Side-chain edits at the interface of a minibinder and a TusA family sulfurtransferase

The target is a sulfurtransferase TusA family protein from Planctomycetales, or possibly one domain of it: MTSETLDCQGMSCPMPIVEITKKVKSMESGQTLEVLATDLAFKLDVEAWSRRTGNELMSFDDGEIKKAIIQIT

The starting design is a minibinder of 86 residues: EEEEEEEEEVVELFRIVAELARMKNPSEDIIDAYGEVIDFIYDDGDEYLDRLEEALERFKRRNPGLAERVEEALRILRKIKEIRSQ

Predicted structure:
């Protein structure tokens, strides 16, 4: 499985979502993207983003460093 | 240049809408607006800006104590529309 990583640590809302959107546009359906973030709003933002865009949020690890796995659809 | 100016305005618009959507007990209107700005960033469609404007106007009418902050968002939104119409 081909995967890519996007590091958004230290970014504040809405910059992680802006960066995810830019990155996804260069990816193909079926690929996965791991996103790292520290912004406290990131979980809410990425969940909303997934629902609106149709790209699937496969998992979310809500630790000190937040990790989202997104599958491009 | 125009595309950098539009991006800066979109980022600020998103910031304001997301801030309002995270307030305690967010109304359906601001939740709708939040979704529309996400749709706009992702799909780049003028229809999302129109729906976003409608949602923000409803939110402003129903939340007069927030009118100044919502007007900031509306001014940015109108600026984005002007940039795109050129």
């Amino acid at each position: 499985m081909t995967s890519e990583t996007l590091d958004c640590q230290g970014m504040s809302c809405p910059m992680p979502i802006v960066e995810i959107t830019k990155k996804v546009k260069s990816m193909e359906s079926g690929q996965t993207l791991e996103v790292l973030a520290t912004d406290l709003a990131f979980k809410l933002d990425v969940e909303a983003w997934s629902r609106r865009t149709g790209n699937e949020l496969m998992s979310f690890d809500d630790g000190e460093i937040k990790k989202a796995i997104i599958q491009i659809t | 240049e125009e595309e950098e100016e539009e991006e800066e305005e979109v980022v600020e618009l998103f910031r304001i809408v997301a801030e309002l959507a995270r307030m305690k007990n967010p109304s359906e209107d601001i939740i709708d607006a939040y979704g529309e700005v996400i749709d706009f960033i992702y799909d780049d469609g003028d229809e999302y800006l129109d729906r976003l404007e409608e949602a923000l106007e409803r939110f402003k009418r129903r939340n007069p104590g927030l009118a100044e902050r919502v007007e900031e968002a509306l001014r940015i939104l109108r600026k984005i529309k002007e940039i795109r119409s050129q």

The site is a largely helical face of the target. One side comprises the loop residues Cys13 and Pro14 and the helical stretch from Met15 to Lys25. The other runs from Ala41 to Thr53, with Asn55 in the loop beyond, and sets the charged Asp45 and Arg52 around the hydrophobic surface of Ala48 and Trp49.

Two binder helices cover this site. On helix 1, Val11, Phe14 and Arg15 gather around target Pro14, flanked by binder Glu7 and Arg22. On helix 2, Tyr34, Ile38, Asp39 and Tyr42 follow the target from Asp45 to Asn55, while binder Ile41 reaches target Thr21 and Lys25.

Each variant is made from the best design so far, called the incumbent, and compared with it. Every gain, loss and neutral result below, like every structure, is computed rather than measured.

1. The edit E7Q is predicted to be tolerated. Binder Glu7, on helix 1, forms a salt bridge with target Lys22, whereas the neutral glutamine only grazes target Val18. Losing the ion pair makes no clear difference, perhaps because water competes well for both charges. The starting design remains the incumbent.

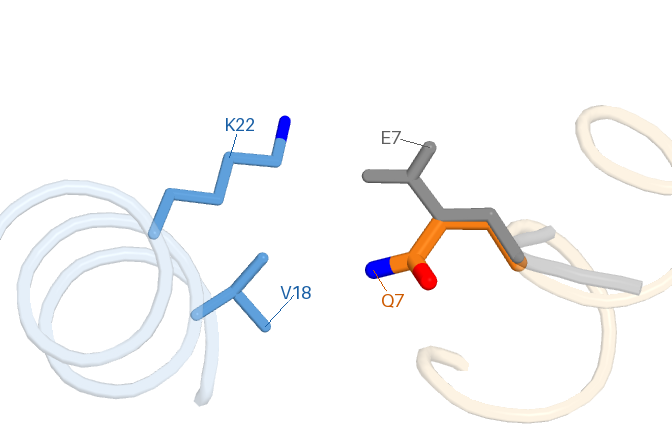
The E7Q edit near target Val18 and Lys22, with the old side chain in gray, the new one in orange and target residues in blue. Dashes in these pictures mark polar contacts in a single prediction; the description keeps to bonds found in a majority of the models.

2. R22A is predicted to be damaging. Further along helix 1, binder Arg22 lies against target Ala41 and Leu44, and alanine retains only a faint contact with the leucine. A methyl group is probably too short to engage this part of the site, and the edit is discarded.

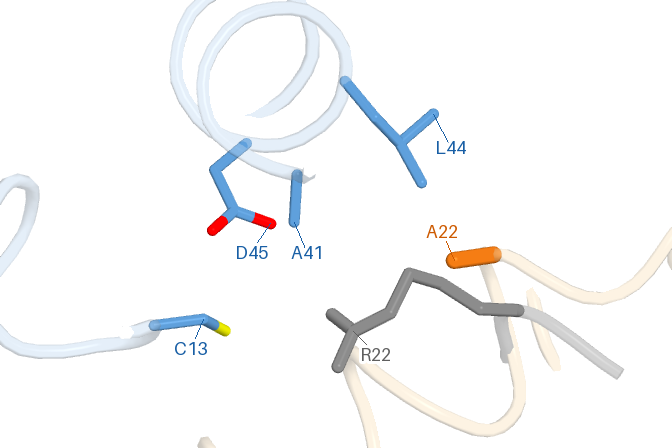
The R22A edit with target Cys13, Ala41, Leu44 and Asp45.

3. For F14Y, the predicted effect is damaging. Binder Phe14, on helix 1, rests on target Pro14 and Ile17. Tyrosine keeps the proline contact but leaves Ile17 for target Cys13 and Asp45, forming a hydrogen bond with the latter. The new bond may not repay the loss of a hydrophobic contact and the cost of removing a hydroxyl from water. Phenylalanine is retained.

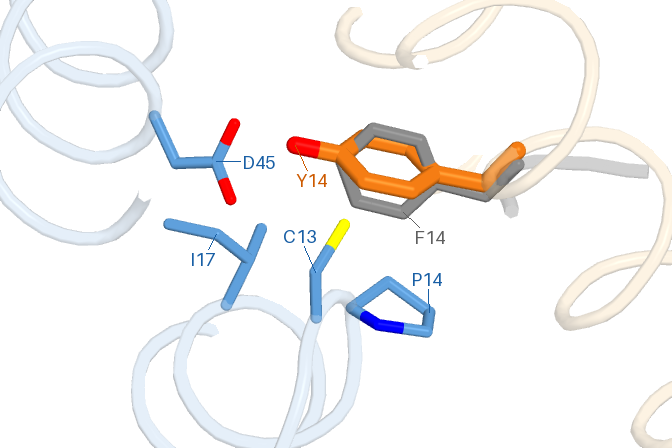
The F14Y edit among target Cys13, Pro14, Ile17 and Asp45.

4. The helix 2 variant D39N+Y42M is predicted to be severely damaging. Binder Asp39 lies against target Arg52 and forms a salt bridge with it, while asparagine hardly reaches that residue. Binder Tyr42 contacts target Trp49 and Thr53 and hydrogen-bonds to Asn55; methionine keeps only Thr53 of these and adds target Thr21. Binder Phe14 also gains a contact with target Val18. An ion pair and an aromatic contact disappear together, so this variant cannot apportion the loss between its edits. Neither is kept.

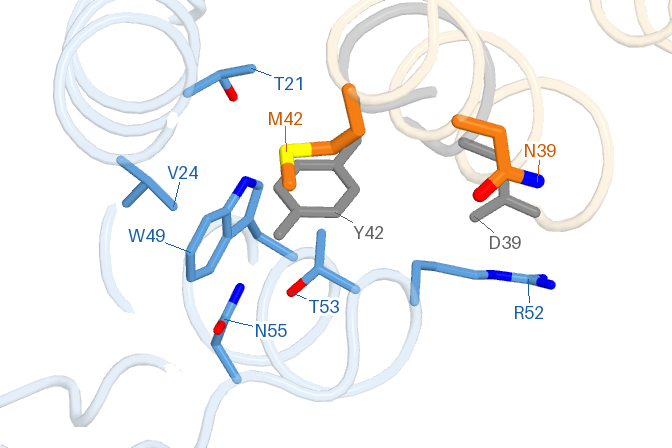
The D39N+Y42M edits with target Thr21, Val24, Trp49, Arg52, Thr53 and Asn55.

5. E36M is predicted to be neutral. Binder Glu36, on helix 2, only brushes target Arg52, and methionine makes no lasting contact with the target. Binder Tyr34 comes to rest against target Asp45, without evident benefit. Position 36 appears peripheral to the interface, and the incumbent stands.

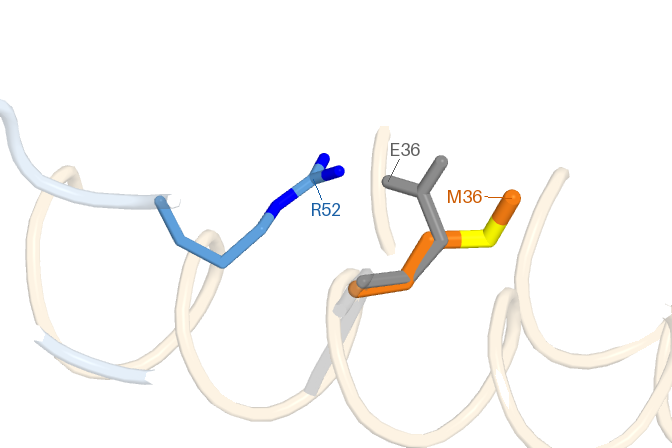
The E36M edit beside target Arg52.

6. On its own, Y42V is predicted to be severely damaging. Valine meets target Thr21 but gives up the tyrosine's contacts with target Trp49 and Thr53 and its hydrogen bond to Asn55. The disturbance extends to helix 1, where binder Glu7 loses its salt bridge, binder Val11 leaves target Met15, and binder Arg15 leaves target Pro14, although binder Phe14 gains target Cys13. The tyrosine's long ring and terminal hydroxyl, which both valine and methionine lack, may therefore help to seat the whole binder. The edit is rejected.

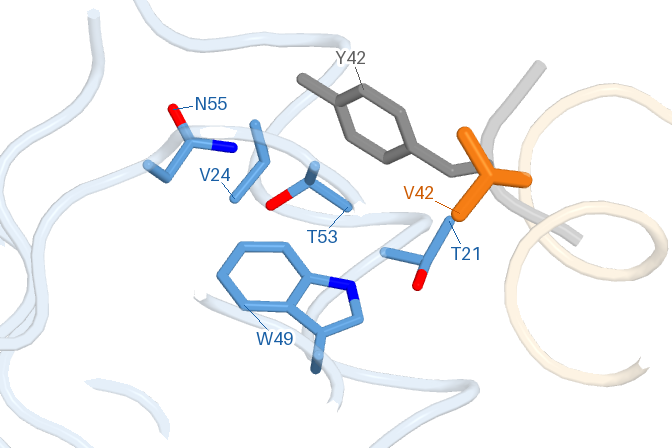
The Y42V edit with target Thr21, Val24, Trp49, Thr53 and Asn55.

7. A damaging effect is predicted for R15F. At this helix 1 position both arginine and phenylalanine lie against target Pro14, so the contacts do not explain the difference. One possibility is that a flexible, charged side chain suits the location better than a rigid hydrophobic ring. The binder keeps Arg15.

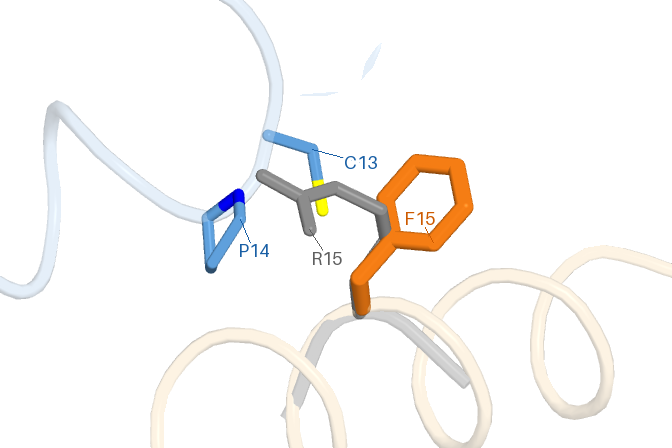
The R15F edit near target Cys13 and Pro14.

8. V11A+F14N is predicted to be highly damaging. In the incumbent, binder Val11 covers target Pro14 and Met15, and binder Phe14 covers target Pro14 and Ile17. The variant cannot be placed reliably on the target, so its contacts are unknown. Shrinking one side chain and making the other polar plausibly removes much of the hydrophobic face of helix 1, though the share of each edit is unresolved. Both are dropped.

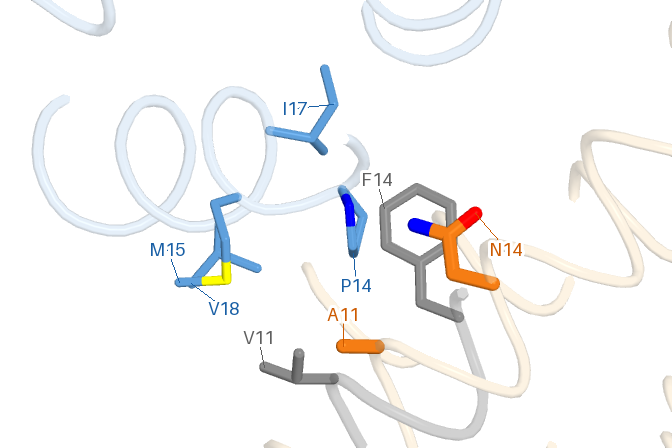
The V11A+F14N edits with target Pro14, Met15, Ile17 and Val18.

9. For Y34N+I41W, on helix 2, the prediction is severely damaging. Binder Tyr34 hydrogen-bonds to target Asp45 and rests on Ala48, while binder Ile41 meets target Thr21 and makes a backbone hydrogen bond to Lys25. No dependable arrangement of the complex emerges for the variant. Asparagine may be too short to replace the tyrosine, tryptophan too bulky to replace the isoleucine, or both. The incumbent is unchanged.

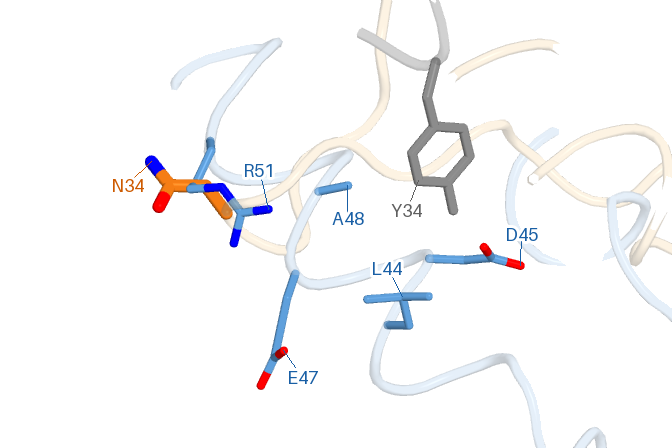
The Y34N edit, with the variant laid onto the earlier design's pose, near target Leu44, Asp45, Glu47, Ala48 and Arg51.

10. D43F is predicted to be advantageous. Binder Asp43, on helix 2, has no persistent partner on the target, whereas phenylalanine settles against target Thr53. Threonine offers a methyl group as well as a hydroxyl, and the ring probably extends the nonpolar contact made by neighbouring binder Tyr42. This variant becomes the incumbent.

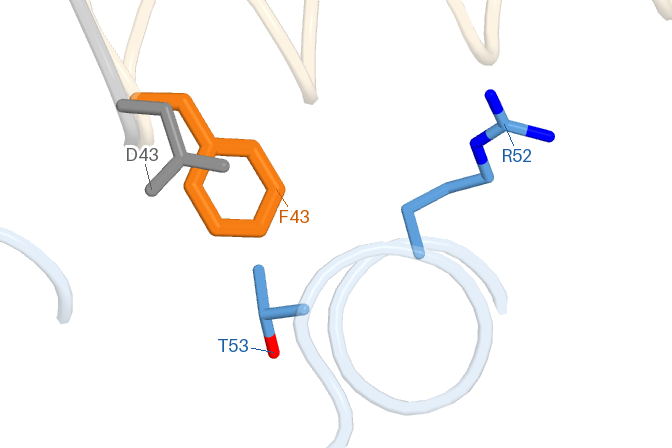
The D43F edit with target Arg52 and Thr53.

11. E36D, made on the design that now carries Phe43, is predicted to be tolerated. Shortening the acidic side chain removes its marginal contact with target Arg52 and creates no other. As with methionine, the result suggests that binder position 36 contributes little, and the edit is not carried forward.

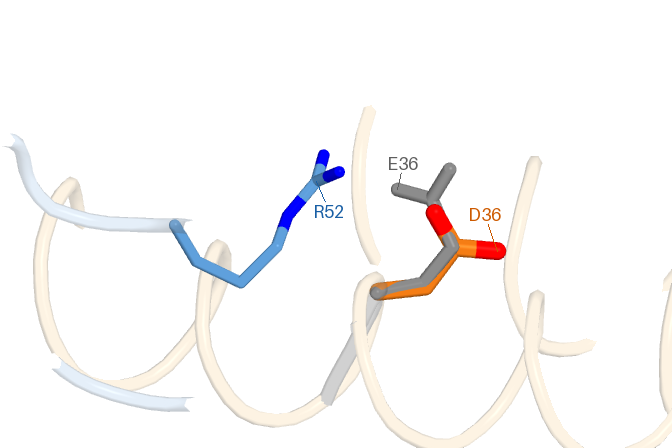
The E36D edit near target Arg52.

12. The edit D39F is predicted to be severely damaging. Phenylalanine still lies against target Arg52 but cannot form the aspartate's salt bridge, and binder Arg22 loses its contact with target Leu44. Although aromatic rings can interact favorably with arginine, the negative charge seems to be what matters here, a reading also consistent with D39N+Y42M. Binder Asp39 stays.

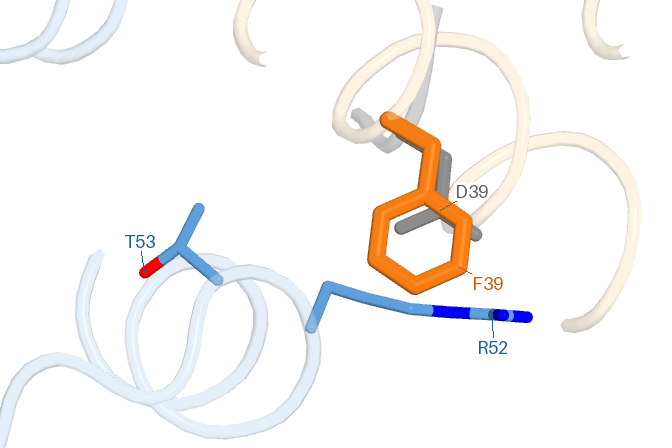
The D39F edit beside target Arg52 and Thr53.

13. A18V is predicted to be damaging. Binder Ala18, on helix 1, sits just within reach of target Cys13 and Asp45, and valine makes fuller contact with the cysteine. Binder Arg22 gains target Cys13 while losing Leu44, and binder Glu36 forms a salt bridge with target Arg52. The added contacts bring no net benefit, possibly because the branched side chain crowds a close approach or because valine favors a helix less than alanine does. Alanine is retained.

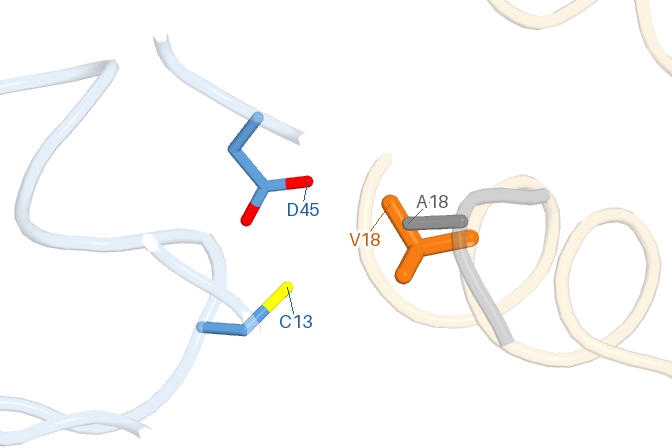
The A18V edit with target Cys13 and Asp45.

14. For R22H, the predicted effect is advantageous. In the incumbent, binder Arg22 contacts target Ala41 and Leu44 and also forms a salt bridge with Asp45. Histidine instead rests against target Cys13 and hydrogen-bonds to Asp45. Taken with R22A, this suggests that the position needs enough side chain to engage the target, and that a compact polar ring fits better than a long, flexible one. Binder Val11 also gains a contact with target Val18, which may contribute. The incumbent now carries R22H+D43F.

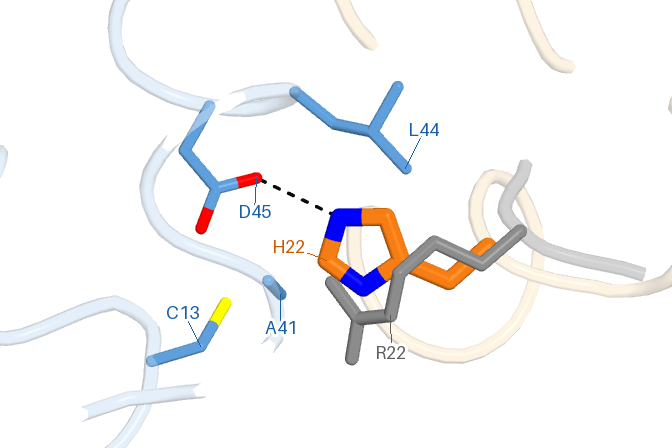
The R22H edit among target Cys13, Ala41, Leu44 and Asp45.

15. R15K+E36F is predicted to be tolerated. Binder Lys15 preserves the arginine's positive charge and its contact with target Pro14, while binder Phe36, like the glutamate before it, only skims target Arg52. The result fits a preference for a flexible cation at position 15 and indifference at position 36, although opposing effects could be hidden within the pair. Neither edit is adopted.

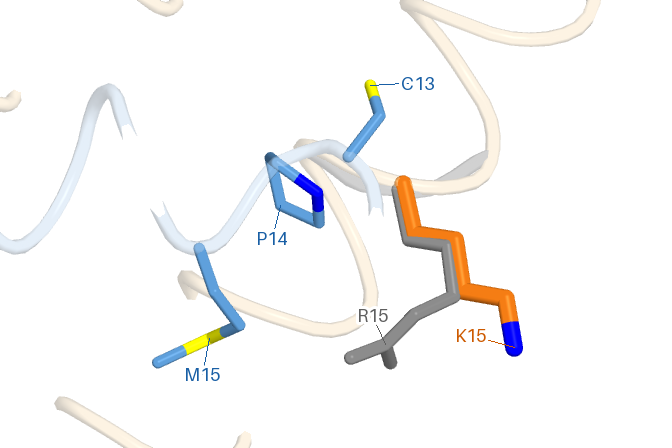
The R15K edit with target Cys13, Pro14 and Met15.

16. E1S+F14L is predicted to be advantageous. The binder's first residue, in a loop, makes no sustained target contact as either glutamate or serine. Binder Phe14 touches target Pro14, Ile17 and Val18 in the incumbent, and leucine keeps only the proline. On helix 2, however, binder Tyr42 gains target Val24, and binder Phe43 recovers a contact with target Thr53 that had lapsed in the incumbent. A smaller side chain that is still hydrophobic may let helix 2 settle more closely, but neither edit is tested alone, so the gain belongs to the pair. Both are carried forward.

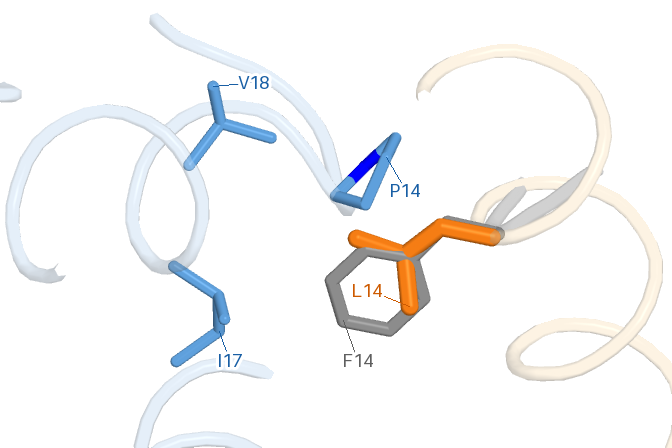
The F14L edit near target Pro14, Ile17 and Val18.

The best design overall is E1S+F14L+R22H+D43F, which is predicted to be a large improvement on the start: SEEEEEEEEVVELLRIVAELAHMKNPSEDIIDAYGEVIDFIYFDGDEYLDRLEEALERFKRRNPGLAERVEEALRILRKIKEIRSQ

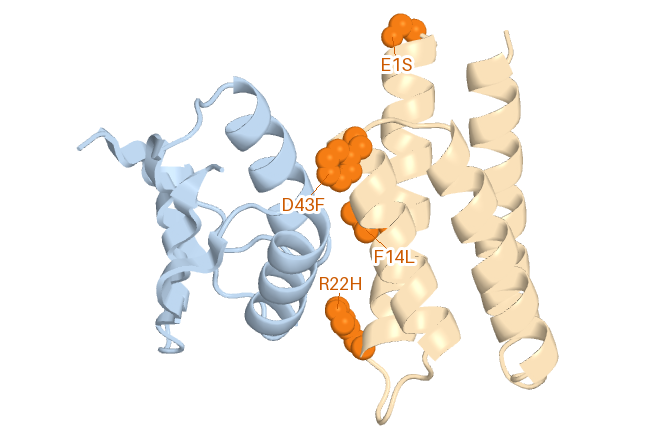
The whole final complex, with the target in pale blue, the binder in pale orange and the side chains that differ from the start as orange spheres.

Against this target, the predictions favor a helix 2 that combines specific polar interactions with broad hydrophobic contact. The clearest requirements are binder Asp39, paired with target Arg52, and binder Tyr42, which spans target Val24, Trp49 and Thr53 and hydrogen-bonds to Asn55. Phenylalanine at binder position 43 adds useful cover over target Thr53. Binder Tyr34 and Ile41 are best retained, although they are tested only together, and the case for binder Ile38 rests solely on its modelled contacts with target Ala48, Trp49 and Arg52.

On helix 1, the predictions favor hydrophobic side chains of moderate size facing target Pro14 and Val18, namely binder Val11 and Leu14, the latter supported only in combination with E1S. They also favor a small residue at binder position 18, arginine or probably lysine at 15, and histidine at 22 to meet target Cys13 and Asp45. Binder position 36 accepts varied side chains, and position 7 accepts glutamine despite losing its salt bridge. The changes to avoid are removing the charge at binder position 39, replacing the tyrosine at 42 with an aliphatic residue, adding polarity at 14, placing phenylalanine at 15, enlarging 18 to valine and cutting 22 back to alanine.